# Minibinder designs against adipocyte plasma membrane-associated protein

Target sequence: MTRDGRKIYFTDSSSKWQRKDYCLLIMEASDDGRLLEYDTVTKEVRVLMGGLRFPNGVQISPAEDFVLVAETTMARIRRYYVSGLMKGGEDMFVENMPGFPDNIRLSSSGGYWVAMSAIRTNPGFSMLDFLSEKPWIKRIIFKLLSPETVIKFVPKYSLVVELSDTGSYRRSFHDPNGMVATYISEAHEYNGHLYLGSFRSPFICRLDLKDV

Starting binder: GPPPPRFAIMIRFREDDDGEPYVVVRVYDITDDVELIELEIRDEPLPPGFNASFWEYSQRLVAIAREIAERHQ

Predicted structure:
């Protein structure tokens, strides 16, 4: 939401799957996701970007000149300009990330905390990218294995990164065995602390950022 | 086999007042929720190749932190 409360930016991950089918949505890697804008004054919804693969977290810049959207299955963050000379343009904020970005939140240093719900098992190869063009194989896997079984093969390495306002890595939190939290979906900074939330756990973990 | 290591780390890329790059690594003992050690590493800036360099470099720091955590168990 913008500071004046007029514009709300959100995503439509896929019309094929419900959110409770998160593993299936990841495995499908559909390209029908969208970045949307709601105008609270006119009550109109606009499509800003289409053809997104599992769009997830959305975050407006501090200057409100662009909006970032996490394209989870592509391990990248896209940017759409909503004001200024670049309005209506789009580019790549960061790509080839070491994990699959979920939510994006502002950091106190003018950058962005990005939770990685899972790391990639091989930086040069992604099973999700490989399977994105073979939906019949994915359908077979999901007929044979429950979502709870499929998630057991996802590495439990928890990763959260802070990106600068230009997309450079500043800070990162690594939990290689998932002992603090597993499948972190959100990292929220408040009053010198970083709160970590997960879509698989009812607990919130808190990290002290003092002197980091 | 040995029990899995119980640690986590925070990595921060910084510059000193002279503009020289360094990295701060803080290693946590998850079992006791305490900081084990804080390291300053000054001999390497991130190489070109942004995302690949970040992950590769971070994994070397994680390996060092794992070794430290194992010695404290």
């Amino acid at each position: 939401m913008t500071r004046d409360g007029r514009k709300i930016y959100f995503t439509d991950s896929s019309s094929k799957w419900q959110r409770k089918d998160y593993c299936l949505l990841i495995m499908e890697a559909s390209d029908d996701g969208r970045l949307l804008e709601y105008d609270t004054v006119t009550k109109e919804v606009r499509v800003l970007m289409g053809g997104l693969r599992f769009p997830n977290g959305v975050q407006i810049s501090p200057a409100e000149d662009f909006v970032l959207v996490a394209e989870t299955t592509m391990a990248r963050i896209r940017r759409y300009y909503v004001s200024g000379l670049m309005k209506g343009g789009e580019d790549m904020f960061v790509e080839n990330m070491p994990g699959f970005p979920d939510n994006i939140r502002l950091s106190s240093s003018g950058g962005y905390w990005v939770a990685m719900s899972a790391i990639r098992t091989n930086p040069g190869f992604s099973m999700l990218d490989f399977l994105s063009e073979k939906p019949w194989i994915k359908r077979i896997i999901f007929k044979l294995l429950s979502p709870e079984t499929v998630i057991k093969f996802v590495p439990k390495y928890s990763l959260v990164v802070e990106l600068s306002d230009t997309g450079s890595y500043r800070r990162s939190f690594h939990d290689p065995n998932g002992m603090v939290a597993t499948y972190i979906s959100e990292a929220h900074e408040y009053n010198g602390h970083l709160y970590l939330g997960s879509f698989r756990s009812p607990f919130i973990c808190r990290l002290d950022l003092k002197d980091v | 086999g040995p029990p899995p290591p119980r640690f986590a780390i925070m990595i921060r890329f910084r510059e000193d007042d002279d503009g020289e790059p360094y990295v701060v690594v803080r290693v946590y003992d998850i079992t006791d929720d305490v900081e084990l050690i804080e390291l300053e590493i000054r001999d390497e800036p991130l190489p070109p190749g942004f995302n690949a360099s970040f992950w590769e470099y971070s994994q070397r720091l994680v390996a060092i932190a794992r070794e430290i955590a194992e010695r404290h168990q």

All structures and outcomes described here are computed predictions, not laboratory measurements.

## The first strand and the helix

In round 1, the R6H, I9R and F13M variant was predicted to lose much of its affinity. The binder's first strand had paired with the target backbone, Ile9 with His174 and Phe13 with Arg170, while Arg6 lay against target Met179. The variant could not be placed reliably, so no single swap could be blamed, and the starting sequence remained the working design.

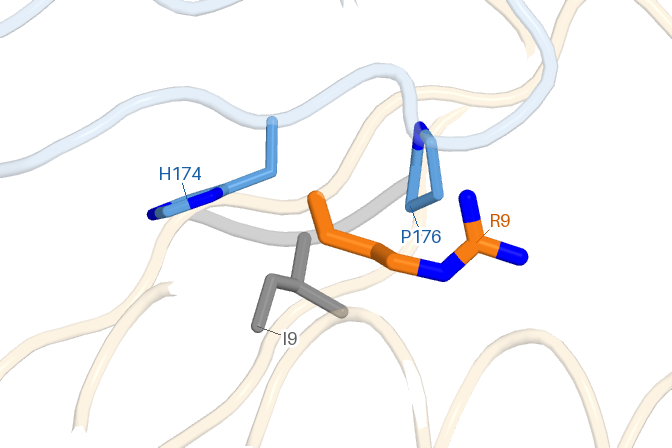
I9R near target His174 and Pro176, with the old side chain in gray, the new one in orange and target residues in blue. Throughout, dashed lines are the polar contacts of just the one model drawn; the text counts only contacts that most of the models share.

In round 2, I11R, F50L and V62I made the binder far less sticky in the model and were dropped. Binder Ile11 and Val62 had both rested on target His174, whereas Phe50 only grazed target Tyr169. No dependable binding mode emerged, but a charge at position 11 may have disturbed the nonpolar packing.

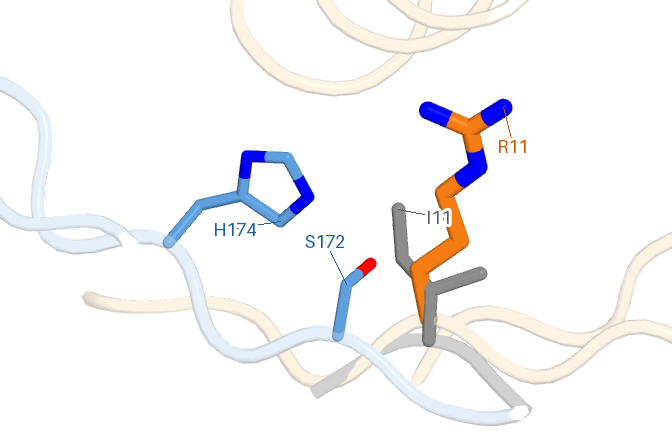
I11R beside target Ser172 and His174.

Upon I9F and I11L in round 3, the complex was predicted to form more readily. Both positions kept their backbone hydrogen bonds. Binder Phe9 lay against target Pro176 instead of His174, and Leu11 still covered His174. Elsewhere, binder Tyr28 gained contact with target Phe173 and Asp208, although Phe7 and Val62 loosened from Pro176. The new hydrophobic shapes may have seated the strand better, and both entered the working design.

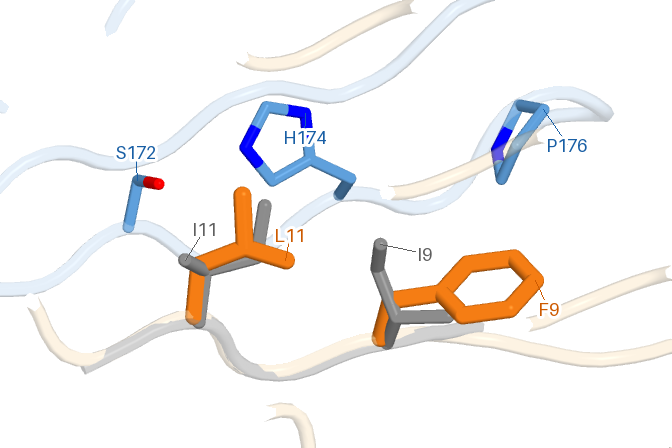
I11L and I9F with target Ser172, His174 and Pro176.

The M10W, L11T and I30F variant of round 4 was expected to lose affinity and was set aside. Binder Trp10 extended beyond methionine's partners, target Trp113 and Phe173, to residues including Leu207 and Leu209, while Phe30 kept isoleucine's contacts. However, binder Thr11 traded packing on target His174 for a hydrogen bond to Ser172, and Tyr28 lost its new contacts. These losses may have outweighed the larger ring's reach.

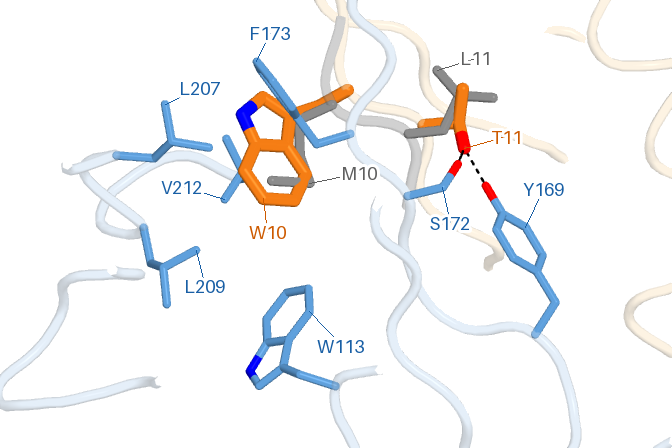
M10W and L11T among target residues including Trp113, Ser172, Phe173 and Leu207.

In round 5, the helix swaps W55F and V62T left the modelled binder less sticky and were not kept. Binder Phe55 still touched target Ile119 and Tyr157 but, unlike tryptophan, missed Pro98 and Leu159. Binder Gln59 also lost its hydrogen bond to target Tyr157. Since Thr62 retained valine's contact with target His174, the smaller ring seemed the likelier cause.

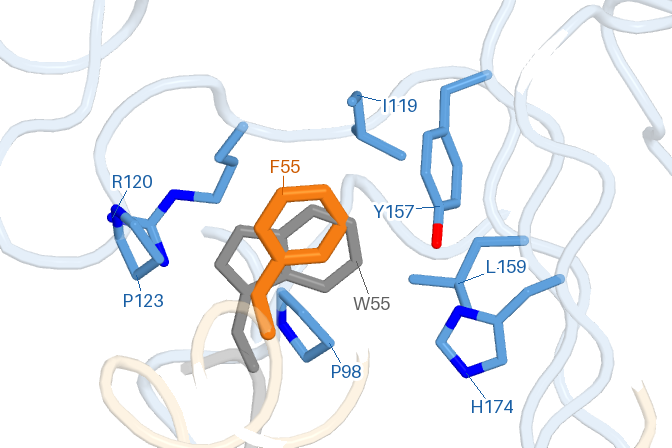
W55F near target Pro98, Ile119, Tyr157 and Leu159.

Upon F7H, M10R, L11Q and V62K in round 6, the complex was predicted to form far less readily, and the swaps were discarded. Binder Met10 had rested on target Trp113 and Phe173, and Leu11 and Val62 on His174; Phe7 had contributed little contact. The model found no convincing arrangement, plausibly because polar or charged groups are costly to bury in place of hydrophobic ones.

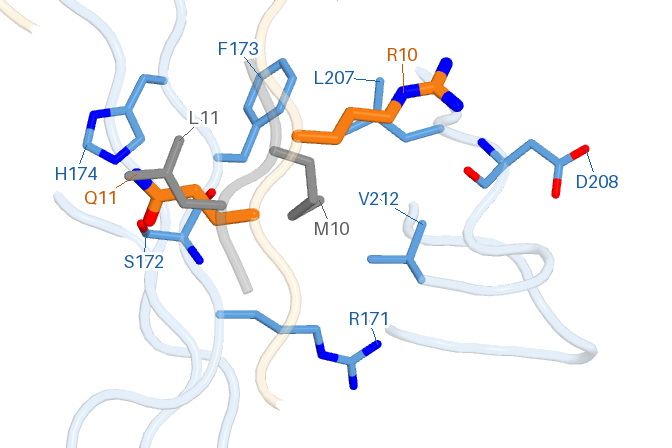
M10R and L11Q, with the variant laid onto the earlier design's pose, near target Ser172, Phe173 and His174.

## The patch around target Phe173

The F7Y, M10F, E56D and L61I variant of round 7 was predicted to gain affinity and became the working design. Binder Phe10 kept methionine's contacts and added target Arg171, Ser172 and Leu209. Binder Tyr7 only brushed the target, as phenylalanine had, and positions 56 and 61 made no lasting contact. Fuller coverage of this largely hydrophobic patch by Phe10 was the most plausible explanation, though that swap was not tested alone.

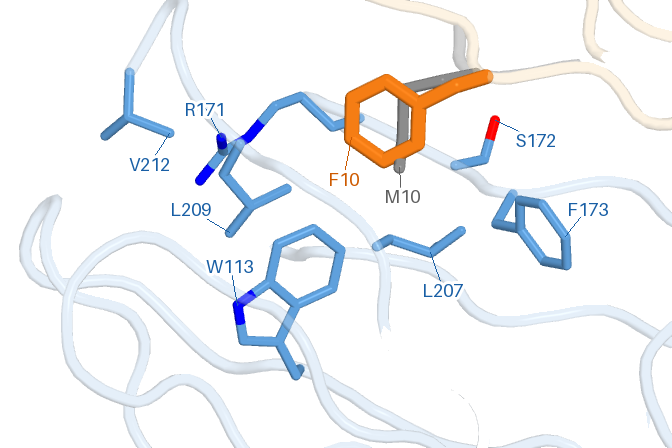
M10F with target Trp113, Arg171, Phe173 and Leu209.

In round 8, F9I, F10Q and R12Q rendered the binder much less sticky in the prediction and were rejected. Binder Ile9 and Gln12 preserved the contacts of the residues they replaced. Gln10, however, held on to target Phe173 alone, and binder Ala8 lost that same partner. A polar amide was probably a poor substitute for a ring here.

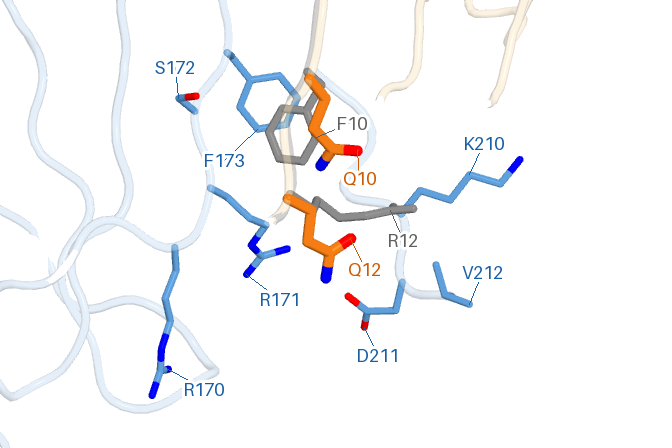
F10Q and R12Q near target Arg171, Ser172 and Phe173.

Upon A8D, F9Y, F10L and Y28H in round 9, the modelled complex formed about as readily, and the working design stood. Binder Leu10 touched only target Phe173, and His28 lost contact with it. Meanwhile, binder Asp8 additionally reached target Asp175 and Val180, and Tyr9 added packing on His174. Gains may have offset losses. Leucine's footprint matched glutamine's, hinting that hydrophobic character mattered at position 10 as well as reach.

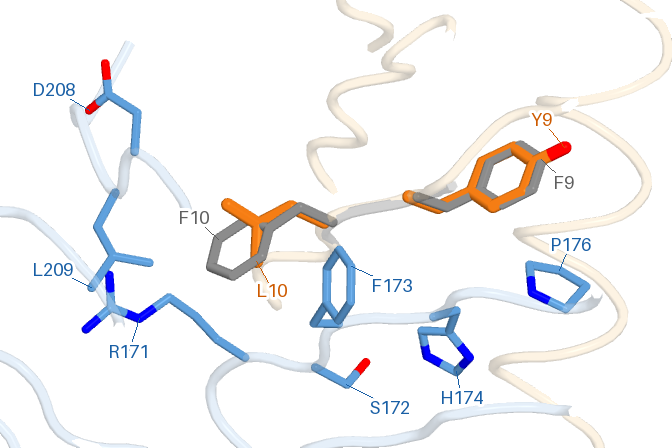
F10L and F9Y near target Phe173, His174 and Pro176.

The Y28F, I30V and G49D variant of round 10 was expected to gain affinity, and its swaps were carried forward. Without the hydroxyl, the binder's ring at position 28 lay on target Leu207 instead of Phe173, and Phe10 now reached Leu207 too. Binder Val30 kept contact with target Met179 and Val180, while position 49 stayed clear of the target. Better nonpolar packing around Leu207 may have accounted for the gain.

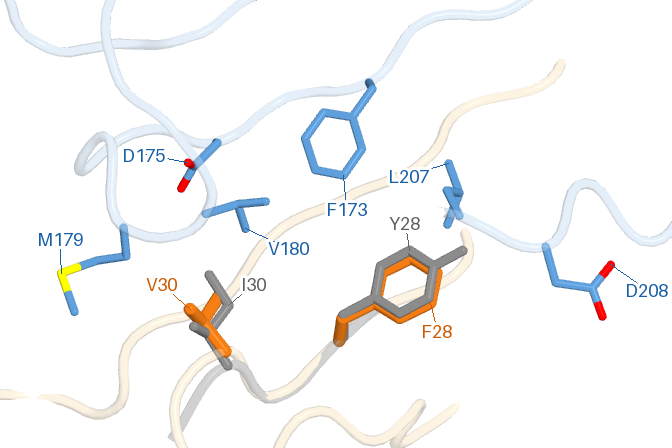
I30V and Y28F near target Phe173, Met179, Val180 and Leu207.

## The periphery

In round 11, D32E and L46I left the binder's predicted stickiness about the same and were not adopted. Neither loop position engaged the target steadily, before or after, and both swaps conserved side-chain chemistry.

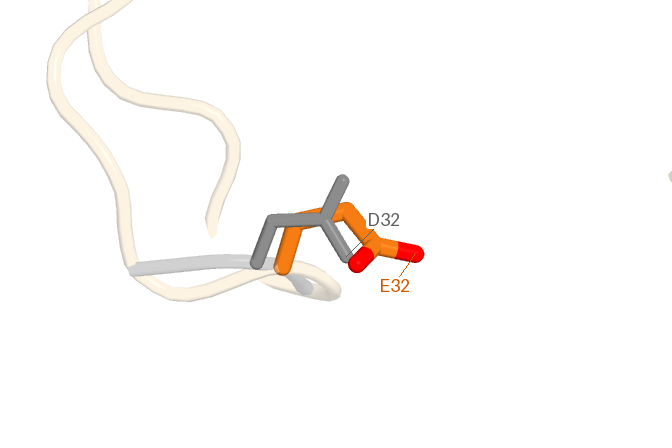
D32E, with no target residue close enough to be drawn.

Upon D32E and L39I in round 12, the complex was predicted to form about as readily as with the working design, which was retained. Position 39, in the binder's third strand, also lacked a stable partner on the target, so these mild changes presumably left the interface undisturbed.

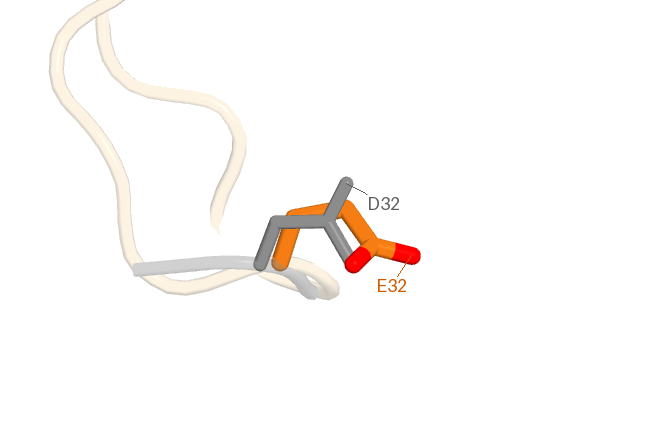
D32E, with no target residue near enough to show.

## The surface around target His174 and Tyr157

The F9Y, F13Y, V34G and L39I variant of round 13 was predicted to gain affinity and became the working design. Binder Tyr9 kept its backbone pairing and its contact with target Pro176, while adding packing on His174 and hydrogen bonds to Tyr157 and His174. Binder Tyr13 behaved like phenylalanine, Gly34 only skimmed the target, and Ile39 stayed clear. A salt bridge appeared between binder Arg12 and target Asp211, as one between binder Glu35 and target Lys210 disappeared. The Tyr9 hydroxyl may have helped, although in round 9 it had appeared without these bonds or a net gain.

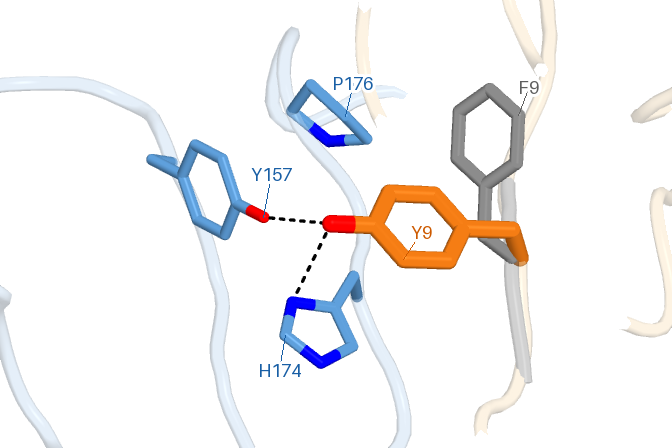
F9Y with target Tyr157, His174 and Pro176.

In round 14, Y7F, L11I, Y13F and D49G made the modelled binder far less sticky and were dropped. All restored starting residues. Binder Phe7 and Phe13 kept their contacts, and position 49 still had none, but Ile11 no longer packed on target His174. Binder Arg12, Phe50 and Asn51 also lost contacts. Isoleucine's branching near the backbone may have fitted this design less well, but these modest changes did not fully explain so large a drop.

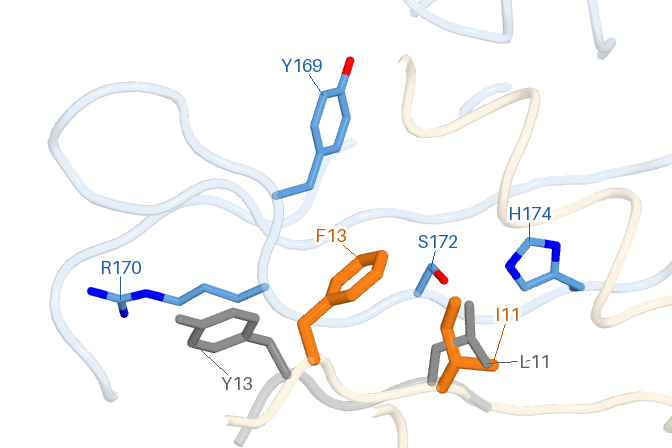
L11I and Y13F near target Tyr169, Arg170, Ser172 and His174.

Upon L11N and R12S in round 15, the complex was expected to form less readily, and neither swap was kept. Binder Asn11 stayed paired with target Ser172 but lost the packing on His174, while the short, neutral Ser12 gave up the salt bridge to target Asp211. Binder Tyr13 also lost its backbone bond to target Arg170, suggesting that these side chains helped hold the strand in place.

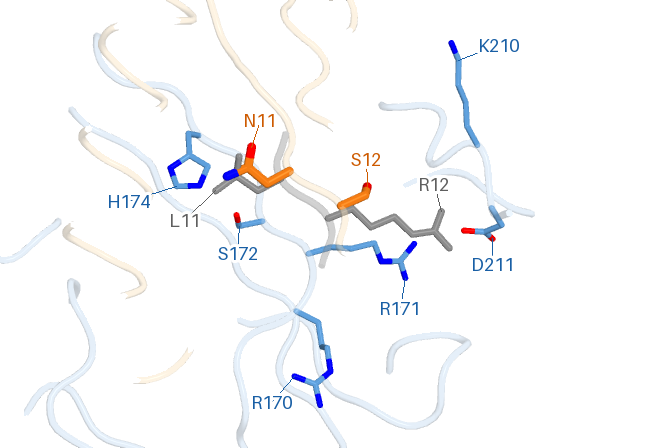
L11N and R12S near target Arg171, Ser172, His174 and Asp211.

The L11H, R12S, W55I and V62F variant of round 16 was predicted to lose much of its affinity and was discarded. Binder His11 hydrogen-bonded to target Ser172 and His174 in place of leucine's packing, and Ser12 again lacked the salt bridge. Binder Ile55 made only glancing contact where tryptophan had spanned target Pro98, Ile119, Pro123, Tyr157 and Leu159. Although binder Phe62 picked up target Pro123, that apparently could not make up for the losses.

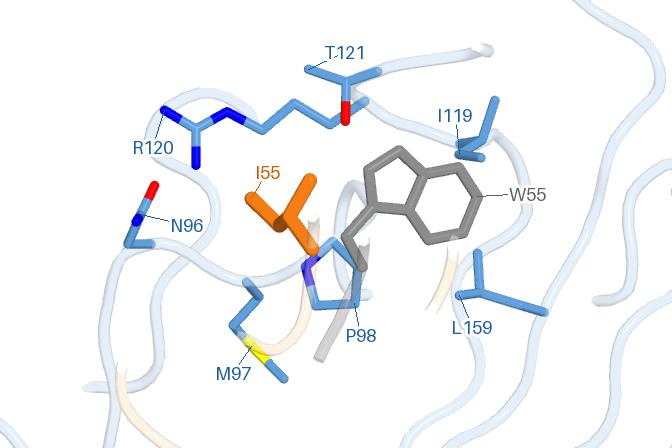
W55I near target Pro98, Ile119, Thr121 and Leu159.

## What the predictions favored

The best design was that of round 13, with far stronger predicted binding than the start and a confidently modelled interface.

Final binder: GPPPPRYAYFLRYREDDDGEPYVVVRVFDVTDDGELIEIEIRDEPLPPDFNASFWDYSQRIVAIAREIAERHQ

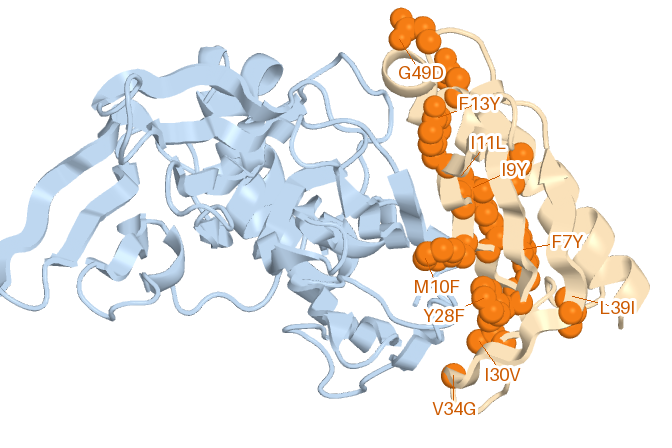
The whole final complex, with the target in pale blue, the binder in pale orange and side chains that differ from the start as orange spheres.

The predictions favored a binder strand that paired through positions 9, 11 and 13 with target His174, Ser172 and Arg170. An aromatic residue suited position 9, particularly tyrosine when it could bond to target Tyr157 and His174. Leucine suited position 11, against target His174, and arginine at 12 could reach target Asp211. Binder Phe10 and Phe28 covered the hydrophobic patch of target Trp113, Phe173, Leu207 and Leu209, with Val30 on Met179 and Val180 nearby.

On the binder's helix, the models favored the broad ring of Trp55, flanked by Phe54 on target Pro98 and Tyr169 and by Gln59 and Val62 at target Tyr157. They disfavored variants with polar or charged side chains at 10 or 11, even when these added hydrogen bonds, and variants with arginine at 9 or smaller residues at 12 or 55. Conservative swaps away from the interface made little predicted difference. Because swaps always came in groups, each preference remained an inference.